Designing a nanobody against a bacterial DUF1858 protein

The starting design is a 116-residue nanobody that rests all three of its binding loops, the CDRs, against a largely helical patch of a bacterial DUF1858 domain-containing protein. The structures and every effect on binding described here come from a model's assessment of the interface, not from measurement. Residues are numbered sequentially along each chain, without an antibody numbering scheme.

The target: MKELDLNLTLYQLVQSYPEILDIMFRLGFKEIKAPGMLQTAGRYMTIPKGAKLKKIPLEQIIQAFENVGFTVVGGK

The starting nanobody: EVQLVESGGGLVQPGRSLTLSCAASGFSFADSHSGWYRQAPGKQRELVAAIFRTVTNYADSVKGRFTISRDNAKNSIYLQMNSLRPEDTALYYCAAFDFALDRWYWGQGTQVTVSS

Backbone model:
Amino acid sequence: MKELDLNLTLYQLVQSYPEILDIMFRLGFKEIKAPGMLQTAGRYMTIPKGAKLKKIPLEQIIQAFENVGFTVVGGK
Amino acid sequence: EVQLVESGGGLVQPGRSLTLSCAASGFSFADSHSGWYRQAPGKQRELVAAIFRTVTNYADSVKGRFTISRDNAKNSIYLQMNSLRPEDTALYYCAAFDFALDRWYWGQGTQVTVSS
């Protein structure tokens, strides 16, 4: 079972499931692959925070992850 | 208009120190991803040090010798470069990422030359 816990940081999520990096990139988070970005901003950033900053609907992101086999949890 | 202005570069002997400064106008370093990059002739631009809030990341080749810092009151970032080596010779760029505009800003660069 692959869990996408919305309370975890991008750094933590990518450590557990490296494919999250490419999925986030495809969803519009192009900077996530920039050198040093995941290791710095990614340690603070969660998917809901990133969605808000980038003005991407969180529901769109959730649906994209569910479509590839993640169960989305957290976010409260 | 956003501007990043680097200063502090120069010619120094191996083993010496330099401090680079980058002052920003038109946006704030406080909540941006920012850092220092360098490019030597014939090589690709590479990350030297990055900072976001309190978290830093360094290239392996500079760990323990270089320190990035940010002064929010002066809207500036700095790179303290100690124990400089000839291979640190490069054009050093200040850069920042604006998450709201999805855009990178770059300075024009400051030259650091480490030579006997």
């Amino acid at each position: 079972m692959k869990e996408l816990d919305l309370n975890l940081t991008l750094y933590q999520l990518v450590q557990s499931y490296p494919e999250i990096l490419d999925i986030m990139f495809r969803l519009g988070f192009k900077e996530i692959k920039a050198p040093g970005m995941l290791q710095t901003a990614g340690r603070y950033m969660t998917i809901p925070k990133g969605a808000k900053l980038k003005k991407i609907p969180l529901e769109q992101i959730i649906q994209a992850f569910e479509n590839v086999g993640f169960t989305v949890v957290g976010g409260k | 208009e956003v501007q990043l202005v680097e200063s502090g570069g120069g010619l120094v002997q191996p083993g010496r120190s330099l401090t680079l400064s980058c002052a920003a106008s038109g946006f704030s370093f406080a909540d941006s991803h920012s850092g220092w990059y360098r490019q030597a002739p014939g090589k690709q631009r590479e990350l030297v040090a990055a900072i976001f809030r309190t978290v830093t990341n360094y290239a392996d080749s500079v760990k323990g010798r270089f320190t990035i810092s940010r002064d929010n009151a002066k809207n500036s970032i700095y790179l303290q470069m100690n124990s400089l080596r000839p291979e640190d010779t490069a054009l050093y760029y200040c850069a920042a990422f604006d998450f709201a505009l999805d855009r990178w800003y770059w300075g024009q660069g400051t030259q650091v030359t480490v030579s006997s």

The target's Met37 is surrounded by the binder's His33, Phe97, Phe99 and Trp104, while the target's Tyr44 meets Phe52, Arg53, Thr54 and Val55 of CDR2. Each variant is made from and compared with the best design so far, called the template.

The first variant, R53K in CDR2, is predicted to bind about as well as the start. Lysine lies against the target's Tyr44 just as arginine does, and both offer a long chain with a positive tip.

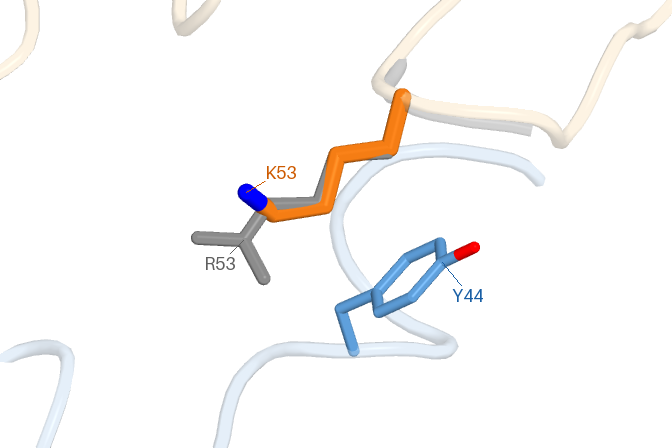
R53K beside the target's Tyr44, with the old side chain gray, the new one orange and the target blue. In every panel, a dashed line is a polar contact in that particular model; the text goes by what most predictions agree on, which may be fewer bonds.

F97W, in CDR3, leaves predicted binding essentially unchanged. The larger ring touches the same target residues, Glu31 and Met37, so the extra aromatic surface seems to add little.

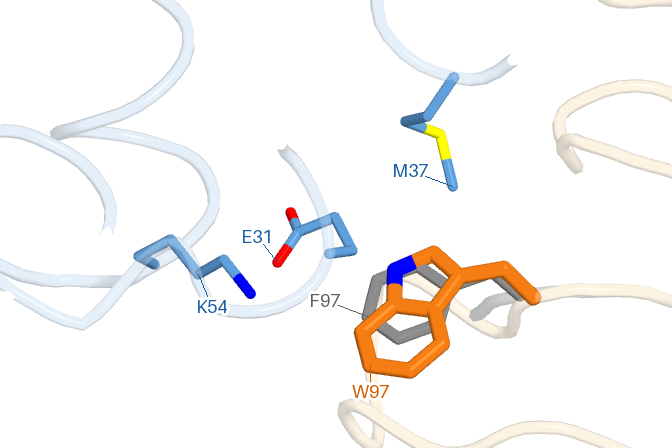
F97W with the target's Glu31, Met37 and Lys54.

With N57D in CDR2, the model again sees no real difference. Aspartate has nearly the shape of asparagine and keeps the contact with the target's Gln39, apparently at no cost from its charge.

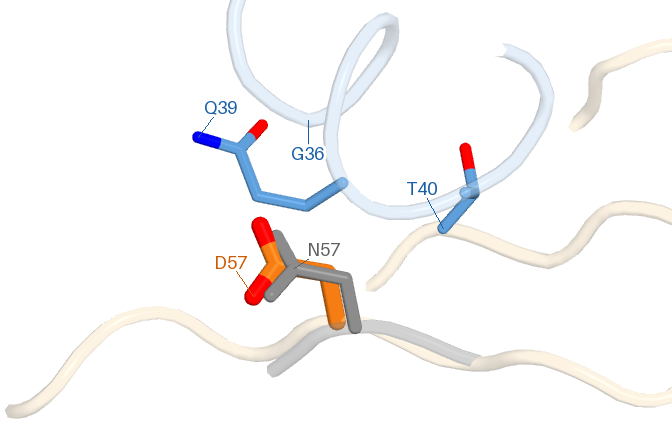
N57D near the target's Gly36, Gln39 and Thr40.

F52V is predicted to bind worse. In the template, this CDR2 phenylalanine spans the target's Thr40, Ala41 and Tyr44. Valine is probably too short to cover that surface, though the model cannot place the variant reliably enough to show it.

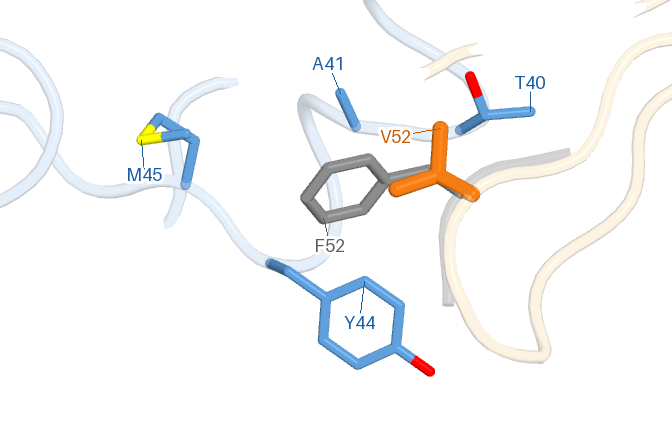
F52V with the target's Thr40, Ala41, Tyr44 and Met45.

Next door, I51R is about as likely to bind as the template, by the model. Isoleucine makes no consistent target contact, and arginine only grazes the target's Thr40. The binder's Phe99 loses contact with the target's Leu53, with no evident penalty.

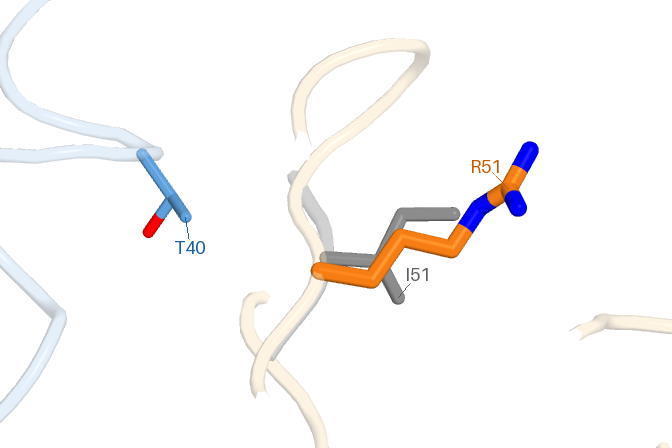
I51R near the target's Thr40.

F97M+F99V+D102R, all in CDR3, is predicted to bind far worse. Both phenylalanines lie against the target's Glu31 and Met37 in the template, with Phe99 also reaching Ala41 and Leu53. The binder's Asp102 forms a salt bridge with the target's Lys54, despite the like charge of Glu31 nearby. Removing two rings and reversing that charge could each hurt, but the variant has no dependable pose and the causes cannot be separated.

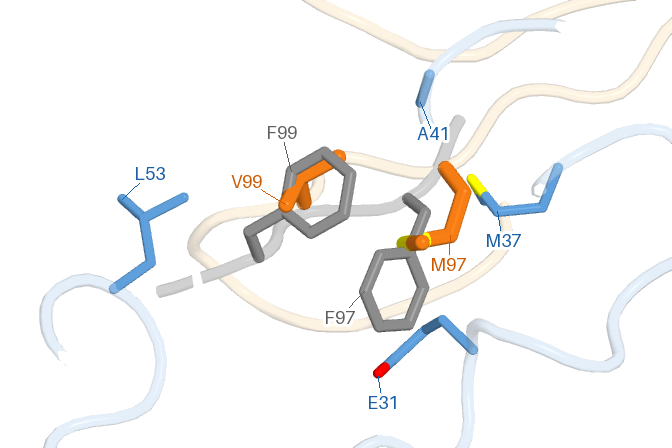
F97M and F99V with the target's Glu31, Met37, Ala41 and Leu53.

The model finds F52V+V55T+W104V far less likely to bind, and cannot settle on its placement. F52V is already unfavorable alone. The further decline may come from losing the tryptophan that covers the target's Ala34 and Met37, from putting a polar threonine against its Thr40, Arg43 and Tyr44, or both.

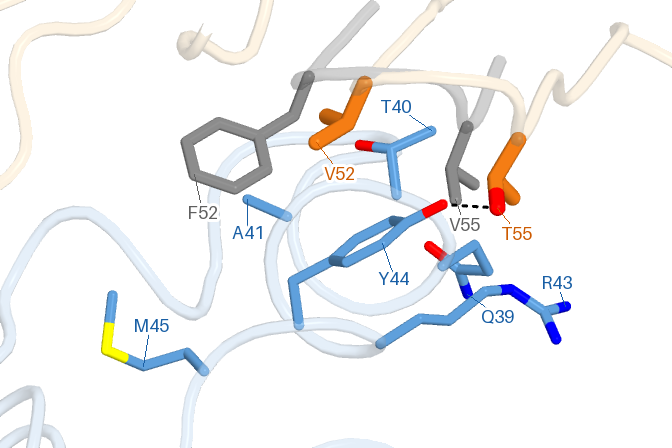
F52V and V55T near the target's Thr40, Ala41, Arg43 and Tyr44.

S32A, in CDR1, makes no appreciable difference to predicted binding. Neither serine nor alanine keeps contact with the target, and the starting design remains the template.

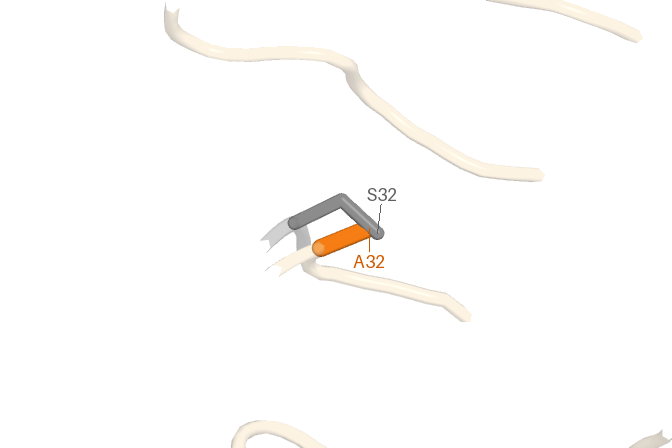
S32A, with no target residue close enough to draw.

H33L+R53W+F97R, one change in each CDR, is far less likely to bind, by the model. In the template, His33 touches the target's Met37 and hydrogen-bonds to its Thr40, Arg53 rests on its Tyr44, and Phe97 covers its Glu31 and Met37. Taking two rings away from the methionine and putting a charge beside it is a plausible cause, but the variant's placement is uncertain and no single change can be blamed.

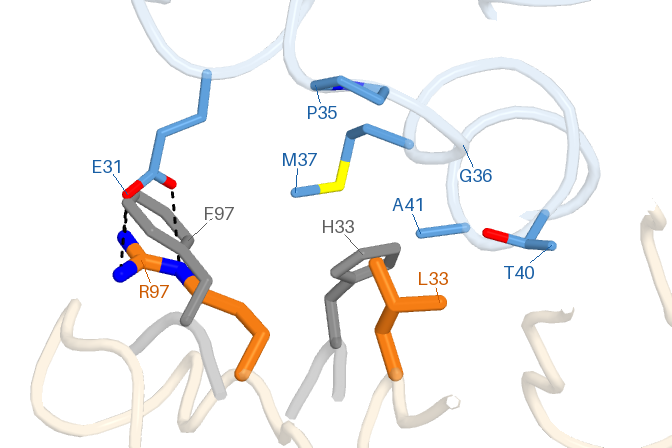
H33L and F97R near the target's Glu31, Met37 and Thr40.

V55A, in CDR2, is predicted to bind far better and becomes the new template. Valine touches the target's Thr40, Arg43 and Tyr44, whereas alanine touches only Thr40. Meanwhile the binder's Asn57 gains contact with the target's Gly36, and Phe99 loses the target's Leu53. One reading is that branched valine crowds the helix, and a lone methyl group lets the loop settle more comfortably. Touching more residues need not mean fitting better.

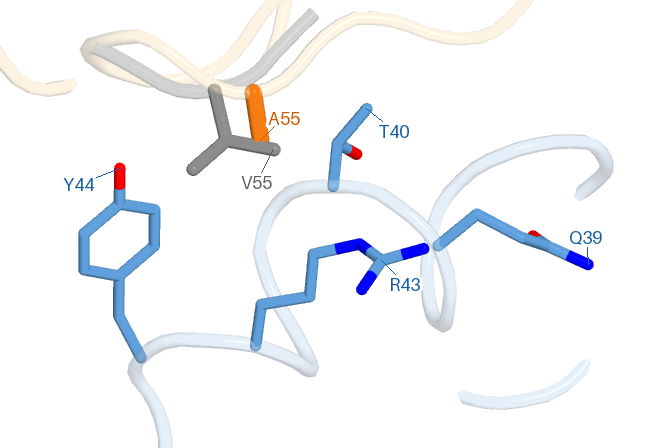
V55A with the target's Gln39, Thr40, Arg43 and Tyr44.

On this template, R53K leaves predicted binding level. Either side chain still rests on the target's Tyr44, and arginine stays.

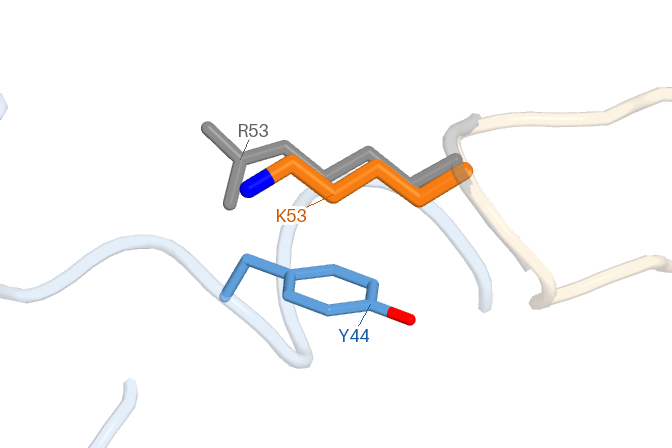
R53K beside the target's Tyr44.

S32A+S34M+L101A is more likely to bind, by the model, and all three changes join V55A in the template. None of these positions, two in CDR1 and one in CDR3, holds a target contact before or after. The binder's Asp102 does now pack against the target's Lys54, in addition to their salt bridge. The effect may therefore be indirect, through loop shape, but the contacts do not reveal which change is responsible.

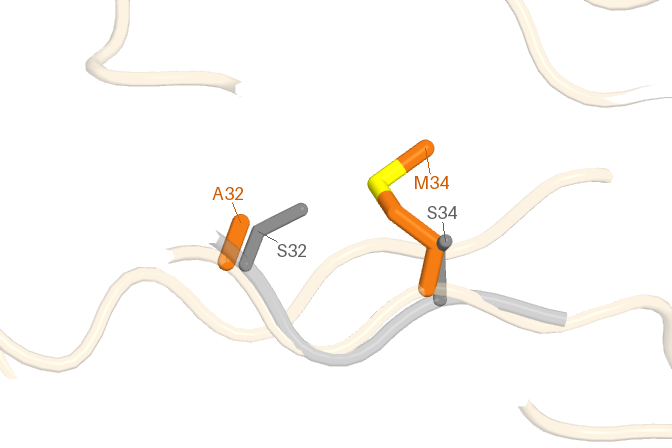
S32A and S34M, with no target residue close enough to draw.

With H33I, in CDR1, predicted binding is far worse. Isoleucine still touches the target's Met37 but cannot make histidine's hydrogen bond to Thr40. The contacts of CDR3 shift too: the binder's Trp104 leaves Met37 to touch and hydrogen-bond with the target's Glu31, and the binder's Asp102 is no longer near that glutamate. A branched side chain in place of a flat ring may upset the packing around the methionine.

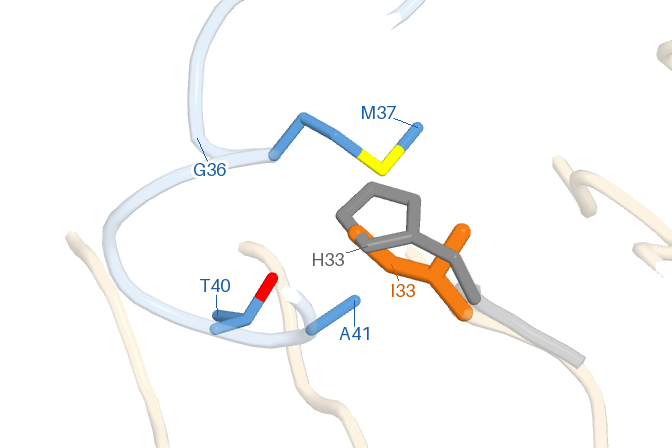
H33I with the target's Gly36, Met37, Thr40 and Ala41.

At the same position, H33F is predicted to bind about as well as the template, which keeps its histidine. Phenylalanine lies against the target's Gly36 and Met37 and, like isoleucine, has no hydrogen bond to Thr40. Together, the two variants suggest that the flat ring matters more here than the hydrogen bond.

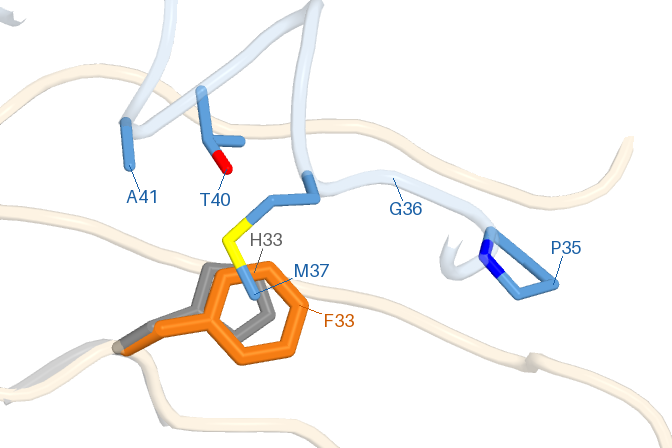
H33F near the target's Gly36, Met37 and Thr40.

The model rates H33M+R53Y+D102E less likely to bind. Methionine keeps contact with the target's Met37 but loses the bond to its Thr40, and tyrosine takes over arginine's contact with its Tyr44. Glutamate preserves the salt bridge and packing with the target's Lys54 and is no longer close to its Glu31. Losing the ring at position 33 would fit the earlier variants, though the other two changes may contribute.

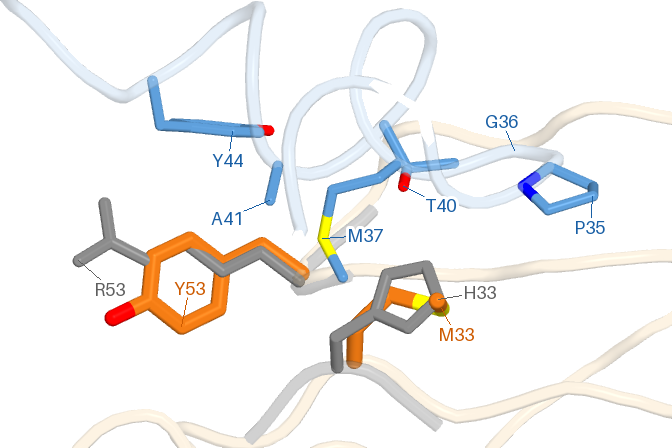
H33M and R53Y near the target's Met37, Thr40 and Tyr44.

R53K, made on the current template, has no clear effect on predicted binding. Lysine reproduces arginine's contact with the target's Tyr44, and the change is not kept.

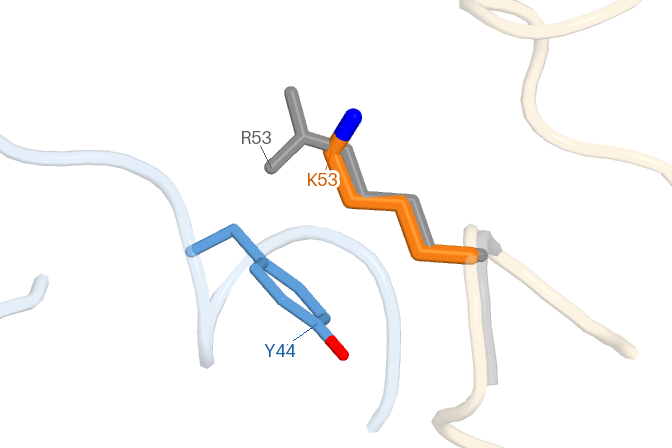
R53K beside the target's Tyr44.

The best design overall carries S32A+S34M+V55A+L101A. It is predicted to bind far better than the start, and the model is confident in its interface.

The final nanobody: EVQLVESGGGLVQPGRSLTLSCAASGFSFADAHMGWYRQAPGKQRELVAAIFRTATNYADSVKGRFTISRDNAKNSIYLQMNSLRPEDTALYYCAAFDFAADRWYWGQGTQVTVSS

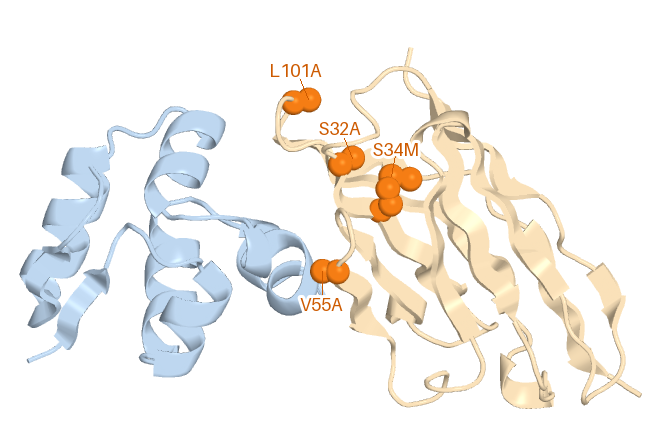
The final complex, with the target pale blue, the binder pale orange and the side chains that differ from the start as orange spheres.

Against this target, the predictions favor aromatic side chains around two features. The target's Met37 is enclosed by the binder's His33, Phe97, Phe99 and Trp104, with phenylalanine tolerated at 33 and tryptophan at 97. The target's helical face of Thr40, Ala41 and Tyr44 is covered by the binder's Phe52, while Thr54 hydrogen-bonds to the tyrosine and either arginine or lysine at 53 rests on it. Beside them, position 55 does much better with a small alanine than with valine. The best design also keeps an acidic residue at 102 paired with the target's Lys54, and carries Ala32, Met34 and Ala101, which are favored as a group. The clearest things to avoid are branched aliphatic side chains in place of the rings at 33 and 52, and combinations that strip several aromatics from the interface at once.